# Fitting a minibinder to a 2'-phosphotransferase

The starting design is a 65-residue minibinder with three helices, set against a 2'-phosphotransferase from Psoroptidia. Its first two helices and the loop between them form most of the interface, and the tip of the third helix also touches the target.

Target sequence: MPINSKYISYLLRHDSRIETIVDDYGFISLNDLNRIIQNDKHELINEQQLIQMAEDSTTKKRFEYEYRSSDEDPNISKLYIRALNGHSFALRANIFEPYINKDKSSSKYIYHVTNSHLINNILNEGLKPMARQFVHLYEQKDLVKYDGKRNTLLEIGPINEEIRLFRSKNGYLMCPDIIPPKYIKPIKR

Starting binder: EDKVLKKLNEAFLELYQKLDDDELSNEAVARYLKIKAQYENGEISEGEYVKDFAKAYRDTEKLNQ

The predicted pose of the binder on its target:
């Protein structure tokens, strides 16, 4: 089983061992990440591989890295990495601004894209965060990105107080609650 | 050392790495973590854990086709 971006993404977002050692922003050092990988596998990941994974997002950026000076020797830099979003656990530094629809004169709709195989469940039970902290949403239809089997467009709204929304640092919308089926309509791309 | 837990974790990670849809991946993780937690909390037996995992695995493979 190879060490690839999906495996690293799983660890950073969902692994309980990772949760206990990330900083407030979700960063973990390469050394600490490798201790977890070594426990699970016989190989390690180096800086070049990790940087390539972080910079190789053609449709959706998944990782962020930064260098931090060593406390012991300021001339030595250590690589830190985090998942940008999708964590199963709350990060202490994540404070998001509530979204308020300032234009009360018209109904506002927002968008989500999903796999067609999930549509019946969503229409019956609502759109849920599932393994993440938030449902991720597009503010405008023309910003929606489709890939592979993620090709079914949902229109959500009209937005009201029942749908709590927050804005991410990257500008997209997030809802921490289940969005009830009555607000969800499949539409043409 | 819980051998069944280790085996099923490894099996799930192999499946997860094959999923090429973020929404399907999110659903699969949620389902697996729930089954795993039920087993770890003593809510289901080892046999039930294996059975529930196998169903989740097959369902996820079908959706990924």
């Amino acid at each position: 089983m190879p060490i690839n971006s999906k495996y690293i993404s799983y660890l950073l977002r969902h692994d309980s061992r990772i949760e206990t050692i990330v900083d407030d922003y979700g960063f973990i050092s390469l050394n600490d990440l490798n201790r977890i990988i070594q426990n699970d596998k016989h190989e390690l990941i180096n800086e070049q591989q990790l940087i390539q994974m972080a910079e190789d997002s053609t449709t959706k950026k998944r990782f962020e890295y930064e260098y931090r000076s060593s406390d012991e020797d300021p001339n030595i830099s250590k690589l830190y990495i985090r998942a940008l979003n999708g964590h199963s656990f709350a990060l202490r530094a994540n404070i998001f601004e509530p979204y308020i629809n300032k234009d009360k004169s018209s109904s506002k709709y927002i968008y989500h894209v999903t796999n067609s195989h999930l549509i019946n469940n969503i229409l019956n039970e609502g759109l849920k965060p599932m393994a993440r902290q938030f449902v991720h949403l597009y503010e405008q239809k023309d910003l929606v990105k489709y890939d592979g089997k993620r090709n079914t467009l949902l229109e959500i709204g009209p937005i009201n107080e029942e749908i709590r929304l927050f804005r991410s640092k990257n500008g997209y919308l997030m809802c921490p609650d289940i969005i009830p089926p009555k607000y969800i309509k499949p539409i043409k791309r | 050392e819980d051998k069944v837990l280790k085996k099923l974790n490894e099996a799930f990670l192999e499946l997860y790495q094959k999923l090429d849809d973020d929404e399907l991946s999110n659903e699969a993780v949620a389902r697996y973590l729930k089954i795993k937690a039920q087993y770890e909390n003593g809510e289901i037996s080892e046999g039930e854990y294996v059975k529930d995992f196998a169903k989740a695995y097959r369902d996820t493979e079908k959706l990924n086709q």

Binder helix 1 rests Phe12, Leu13 and Tyr16 against the target's Tyr10, while helix 2 runs past the target loop containing Met130 and Ala131. Around the turn between these helices, an acidic stretch of the binder faces target lysines and arginines.

All structures here are modelled, and every outcome comes from a computed assessment of the interface, not an experiment. Each variant is built on and compared with the reference, meaning the best design so far.

## 1. S25E

Q: What happens when Ser25, in binder helix 2, becomes glutamate?

A: S25E is predicted to stabilize the complex. Serine hydrogen-bonds to the target's Lys6, whereas glutamate forms salt bridges with both Lys6 and Arg62. A longer, negatively charged side chain probably suits this positive patch. Binder Asp20 also gains a salt bridge to target Lys149. This variant becomes the reference.

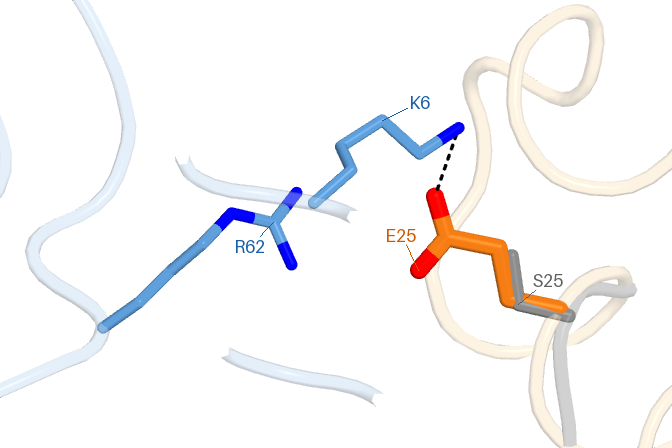
S25E beside target Lys6 and Arg62, with the old side chain in gray, the new one in orange and target residues in blue. Only one of the repeated predictions is pictured each time, with dashes for its possible hydrogen bonds; a bond that most other predictions lack is treated as absent in the text.

## 2. N64E

Q: How does glutamate fare in place of Asn64, at the end of binder helix 3?

A: N64E is predicted to be tolerated, ranking about level with the reference, which stays unchanged. A hydrogen bond from the binder backbone to target Lys149 gives way to a salt bridge, but binder Asp20 loses its own bridge to that lysine. The gain and loss may simply cancel.

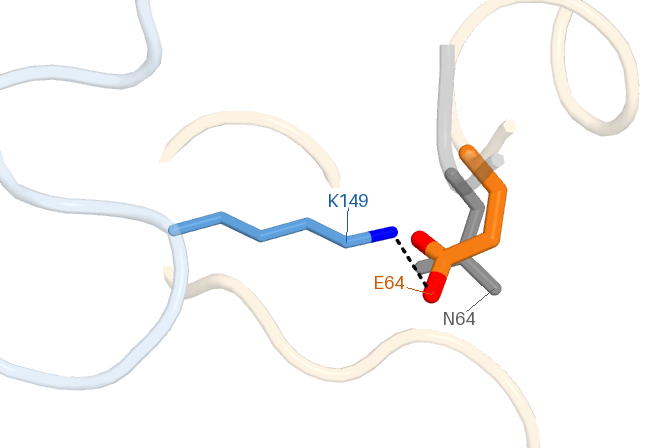
N64E shown with target Lys149.

## 3. D20A

Q: What if Asp20, in the binder's loop, is trimmed to alanine?

A: D20A ranks worse, so aspartate stays. Asp20 lies against target Lys149 and pairs with its charge, while alanine makes no lasting contact with the target. The missing salt bridge is the likely cost.

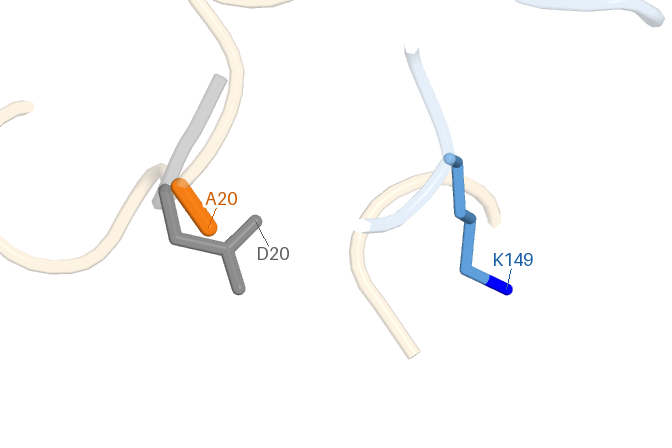
The D20A site and target Lys149.

## 4. D22Y

Q: What does tyrosine do in place of Asp22, at the start of binder helix 2?

A: D22Y is predicted to destabilize the complex and is dropped. Aspartate forms a salt bridge with target Lys60. Tyrosine instead lies against target Arg132, His136 and Arg150, hydrogen-bonding to Arg132. Nearby, binder Asp20 loses its salt bridge, and binder Asp21 comes close to the like charge of target Asp147. The new contacts apparently cannot make up for poorer charge pairing.

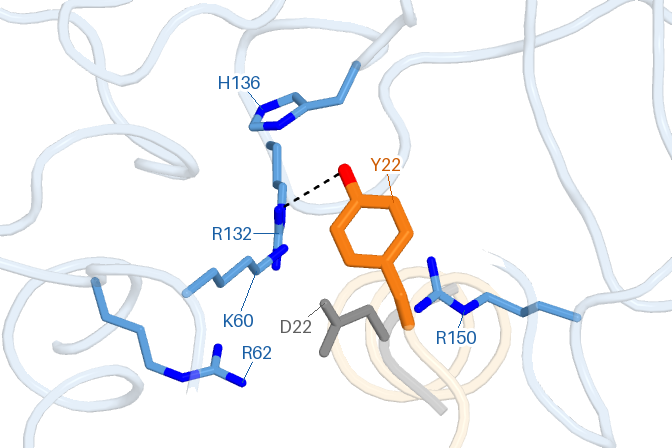
D22Y among target Lys60, Arg62, Arg132, His136 and Arg150.

## 5. N64Y

Q: How does the complex respond to tyrosine at binder position 64?

A: With N64Y, the design ranks worse, and asparagine is retained. The backbone hydrogen bond to target Lys149 disappears, and the ring finds no stable partner. Binder Asp21 also loses contacts with target Asn115 and Arg150, suggesting that the disturbance spreads to the loop.

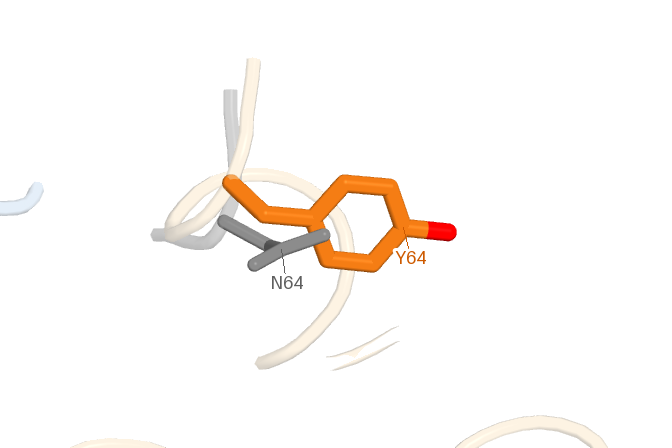
N64Y with the old binder laid onto the new pose and no target residue near enough to be drawn.

## 6. E25Q

Q: What follows when binder Glu25 becomes glutamine?

A: E25Q is predicted to be highly damaging, and glutamate stays. Salt bridges to target Lys6 and Arg62 shrink to a glancing contact with Lys6. The backbone of binder Tyr16 loses its hydrogen bond to that lysine, and binder Asp20 loses its salt bridge. Glutamine is nearly the same shape as glutamate but neutral, so charge appears to matter more here than reach alone.

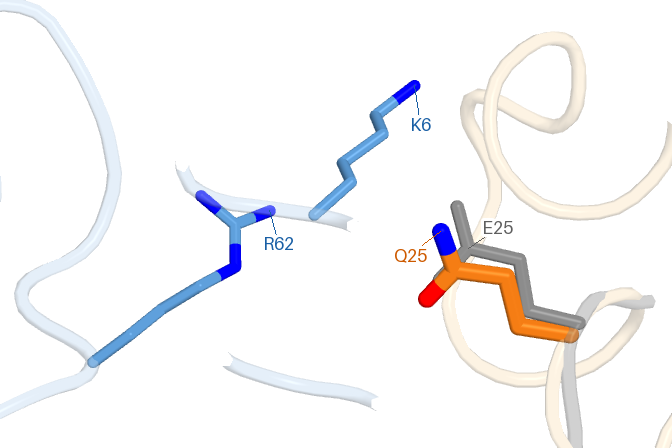
E25Q with target Lys6 and Arg62.

## 7. E27V

Q: What is the effect of valine in place of Glu27, in binder helix 2?

A: E27V ranks better and is carried forward. Glutamate rests against target Met130, and valine keeps that contact while adding target Leu118. Both partners are nonpolar, which probably makes a compact hydrophobic side chain a better match than an acid. The gain comes despite a lost hydrogen bond between binder Asp21 and the backbone of target Arg150.

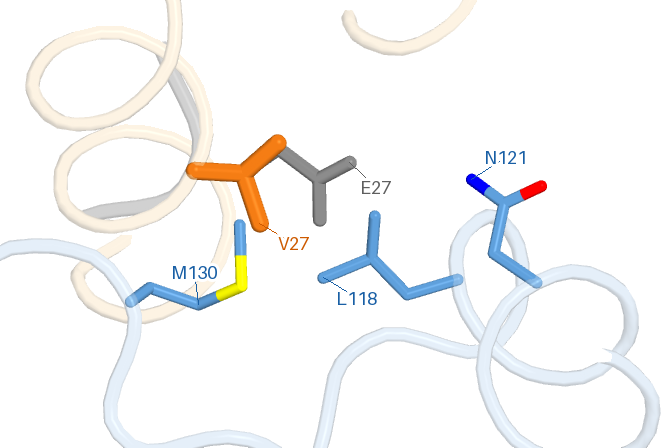
E27V near target Leu118, Asn121 and Met130.

## 8. D20Y and N64Q

Q: What if binder Asp20 becomes tyrosine while Asn64 becomes glutamine?

A: Together, D20Y and N64Q are predicted to destabilize the complex, and neither is kept. Tyr20 touches target Lys149 but cannot form aspartate's salt bridge, while Gln64 preserves the backbone hydrogen bond to the same lysine. The lost charge is a plausible cause, as with D20A, although this variant does not separate the mutations.

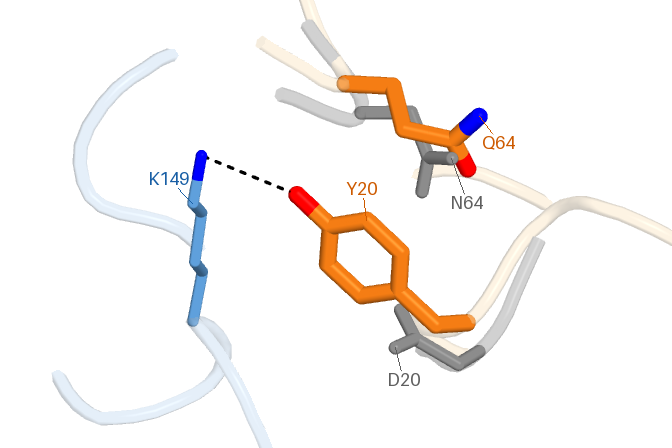
D20Y and N64Q with target Lys149.

## 9. N26M and V29Y

Q: How do methionine at position 26 and tyrosine at position 29 fare in binder helix 2?

A: The N26M and V29Y variant ranks far worse and is discarded. In the reference, Asn26 hydrogen-bonds to the target backbone at Pro129 and Ala131, and Val29 nestles among target Tyr10, His14 and Ala131. The variant cannot be placed reliably, so its contacts are unknown. Methionine lacks asparagine's hydrogen-bonding amide, and tyrosine may be too bulky, but either or both could be responsible.

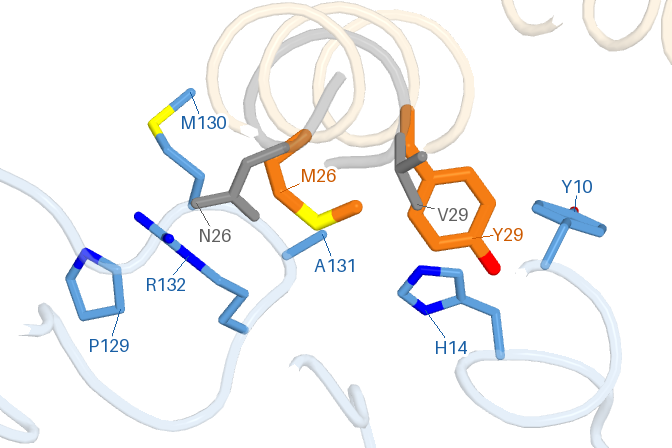
N26M and V29Y with target Tyr10, His14 and Pro129 through Arg132.

## 10. D20R

Q: What does arginine do at binder position 20?

A: D20R is predicted to be damaging, leaving the reference as it is. The salt bridge to target Lys149 is gone, and arginine only grazes target Lys6 and Asp147. Binder Asp21 and Asn64 lose their contacts with Lys149 too. Taken with the alanine and tyrosine variants, this suggests that position 20 needs a negative charge.

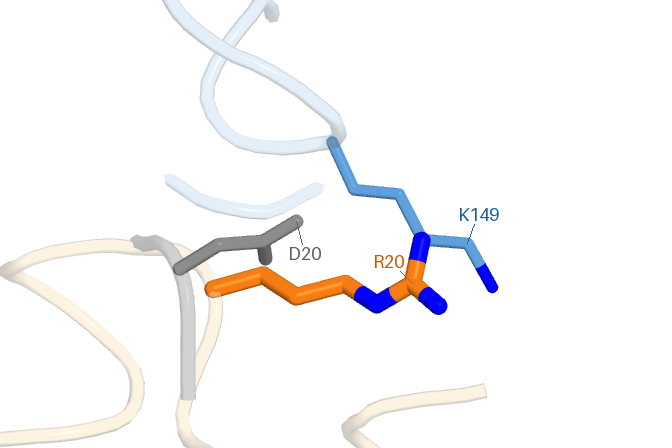
D20R shown with target Lys149.

## 11. N9Y

Q: What happens when Asn9, in binder helix 1, becomes tyrosine?

A: N9Y is predicted to be advantageous and joins the reference. Asparagine has no consistent contact with the target, whereas tyrosine leans against target Asp40 and hydrogen-bonds to it. The long ring with its hydroxyl tip seems to span a gap that the shorter side chain cannot.

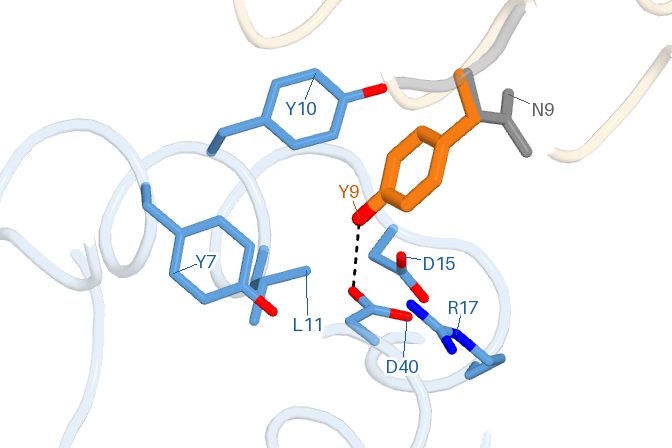
N9Y with target residues including Tyr10, Arg17 and Asp40.

## 12. E23Y

Q: How does tyrosine fare in place of Glu23, in binder helix 2?

A: E23Y ranks worse and is not adopted. Glutamate hydrogen-bonds to target His112 and lies against Thr114 and Arg150. Tyrosine trades these for a different target patch, touching Leu118, Ile122, Leu127, Lys128 and Met130 and hydrogen-bonding to the Lys128 backbone. Meanwhile, binder Val27 loses contact with target Leu118. The ring may be competing with a neighbor while abandoning a useful polar site.

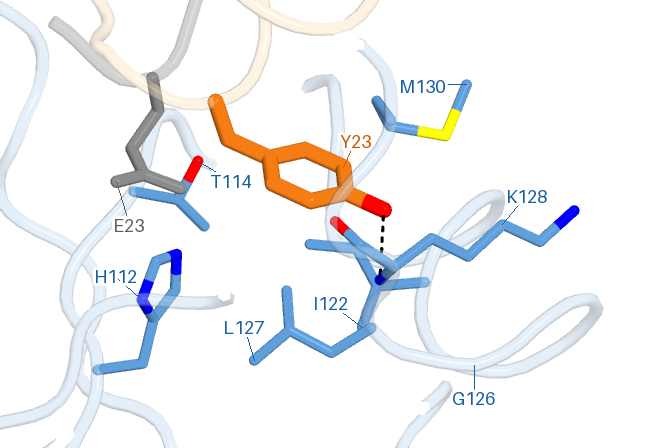
E23Y with target residues including His112, Thr114, Ile122, Lys128 and Met130.

## 13. Y9I and F12G

Q: What comes of changing Tyr9 to isoleucine and Phe12 to glycine in binder helix 1?

A: Y9I with F12G is predicted to destabilize the complex greatly, so both aromatic residues stay. In the reference, Tyr9 hydrogen-bonds to target Asp40 and Phe12 sits against target Tyr10. The variant's position is too uncertain for its contacts to be read. Removing both rings probably costs contact surface, and glycine can loosen a helix, but each mutation's share is unknown.

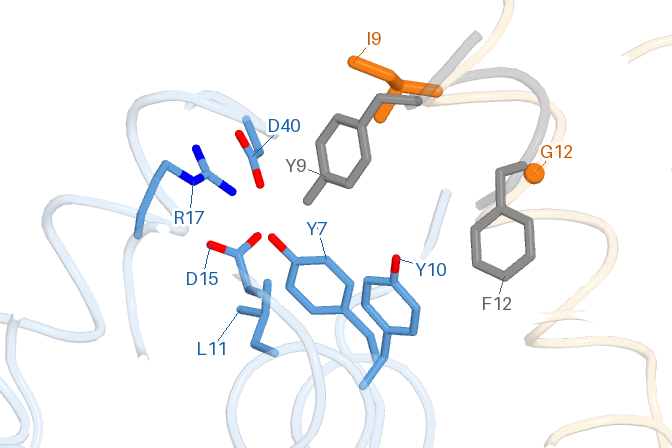
Y9I and F12G with target residues including Tyr7, Tyr10 and Asp40.

## 14. E25H

Q: What if histidine occupies binder position 25?

A: E25H ranks worse, and Glu25 remains. Histidine still touches target Lys6, but without glutamate's salt bridge, and the backbone of binder Tyr16 loses its hydrogen bond to that lysine. Histidine is usually uncharged, so the result fits the preference for an acid suggested by serine and glutamine.

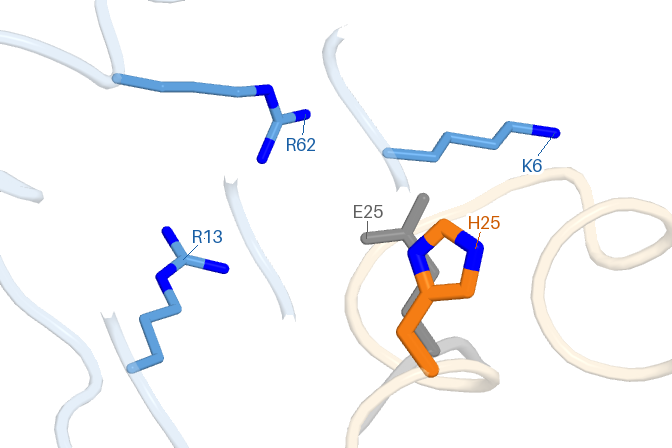
E25H with target Lys6, Arg13 and Arg62.

## 15. Q17D and L19I

Q: What happens when binder Gln17, ending helix 1, becomes aspartate and Leu19, in the loop, becomes isoleucine?

A: Q17D and L19I together are predicted to stabilize the complex, and both are kept. Their own contacts do not explain why. Position 17 still touches target Met1 and hydrogen-bonds to target Asn4, and both backbones still hydrogen-bond to target Lys6. Elsewhere, binder Tyr16 gains contact with target Met1, and binder Glu25 adds a salt bridge to target Arg13. The pair may subtly adjust how the binder sits, though neither mutation can be credited alone.

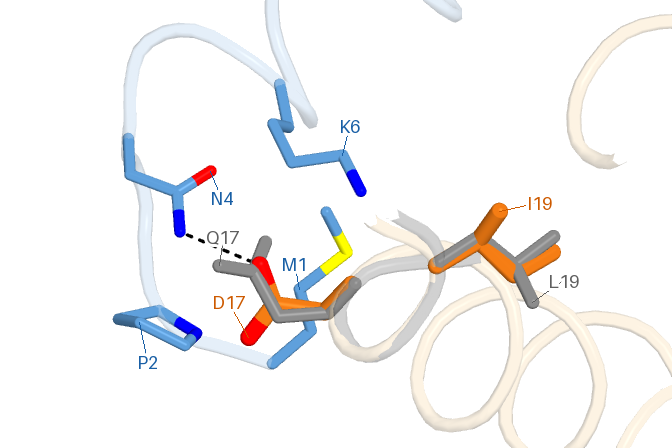
Q17D and L19I beside target Met1, Pro2, Asn4 and Lys6.

## 16. D21P

Q: How does proline fare in place of Asp21, in the binder's loop?

A: D21P is predicted to be damaging, so aspartate stays. Asp21 hydrogen-bonds to target Asn115 and touches Lys149. Proline lies against target Lys149 and Arg150 but gives up that hydrogen bond. The salt bridges from binder Asp20 to target Lys149 and from binder Glu25 to target Arg13 also vanish, perhaps because proline's rigid ring reshapes the loop.

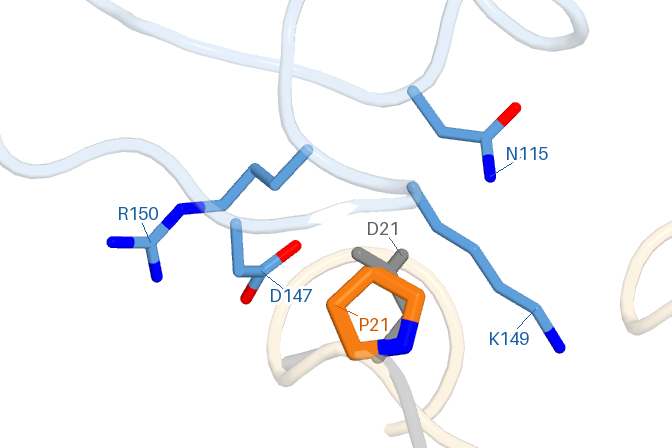
D21P among target Asn115, Asp147, Lys149 and Arg150.

## The final design and what the target favors

The best design carries S25E, E27V, N9Y, Q17D and L19I. It ranks far better than the starting design, and its interface is predicted with confidence.

Final binder: EDKVLKKLYEAFLELYDKIDDDELENVAVARYLKIKAQYENGEISEGEYVKDFAKAYRDTEKLNQ

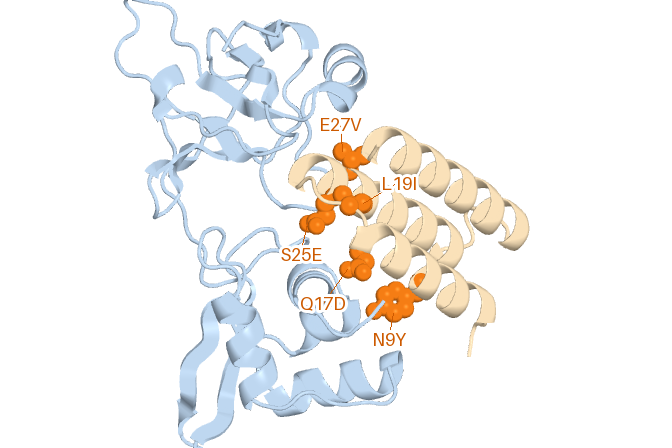
The whole final complex, with the target in pale blue, the binder in pale orange and the side chains that differ from the start as orange spheres.

The predictions favor acidic side chains facing the target's positive residues. The clearest case is binder Glu25, which pairs with target Lys6 and Arg13 in the final model. Binder Asp20 and Asp22 likewise pair with target Lys149 and Lys60, respectively. Alongside them, binder Asp21 and Glu23 supply hydrogen bonds to target Asn115 and His112.

On either side of this acidic stretch, the preference shifts. Helix 1 fares best with tyrosine at position 9 reaching target Asp40, while binder Phe12, Leu13 and Tyr16 remain around target Tyr10. Helix 2 fares better with a compact nonpolar residue at position 27, against target Leu118 and Met130. Binder Asn26 and Val29 look worth preserving, although, like Phe12, they are changed only in paired mutations.

The predictions argue against neutralizing or reversing the acids in that stretch, placing proline at binder position 21, or removing the rings at positions 9 and 12 together. They also disfavor tyrosine at binder positions 22, 23 and 64. A large ring appears to help where it adds a contact, and to hurt where it displaces an existing salt bridge or hydrogen bond.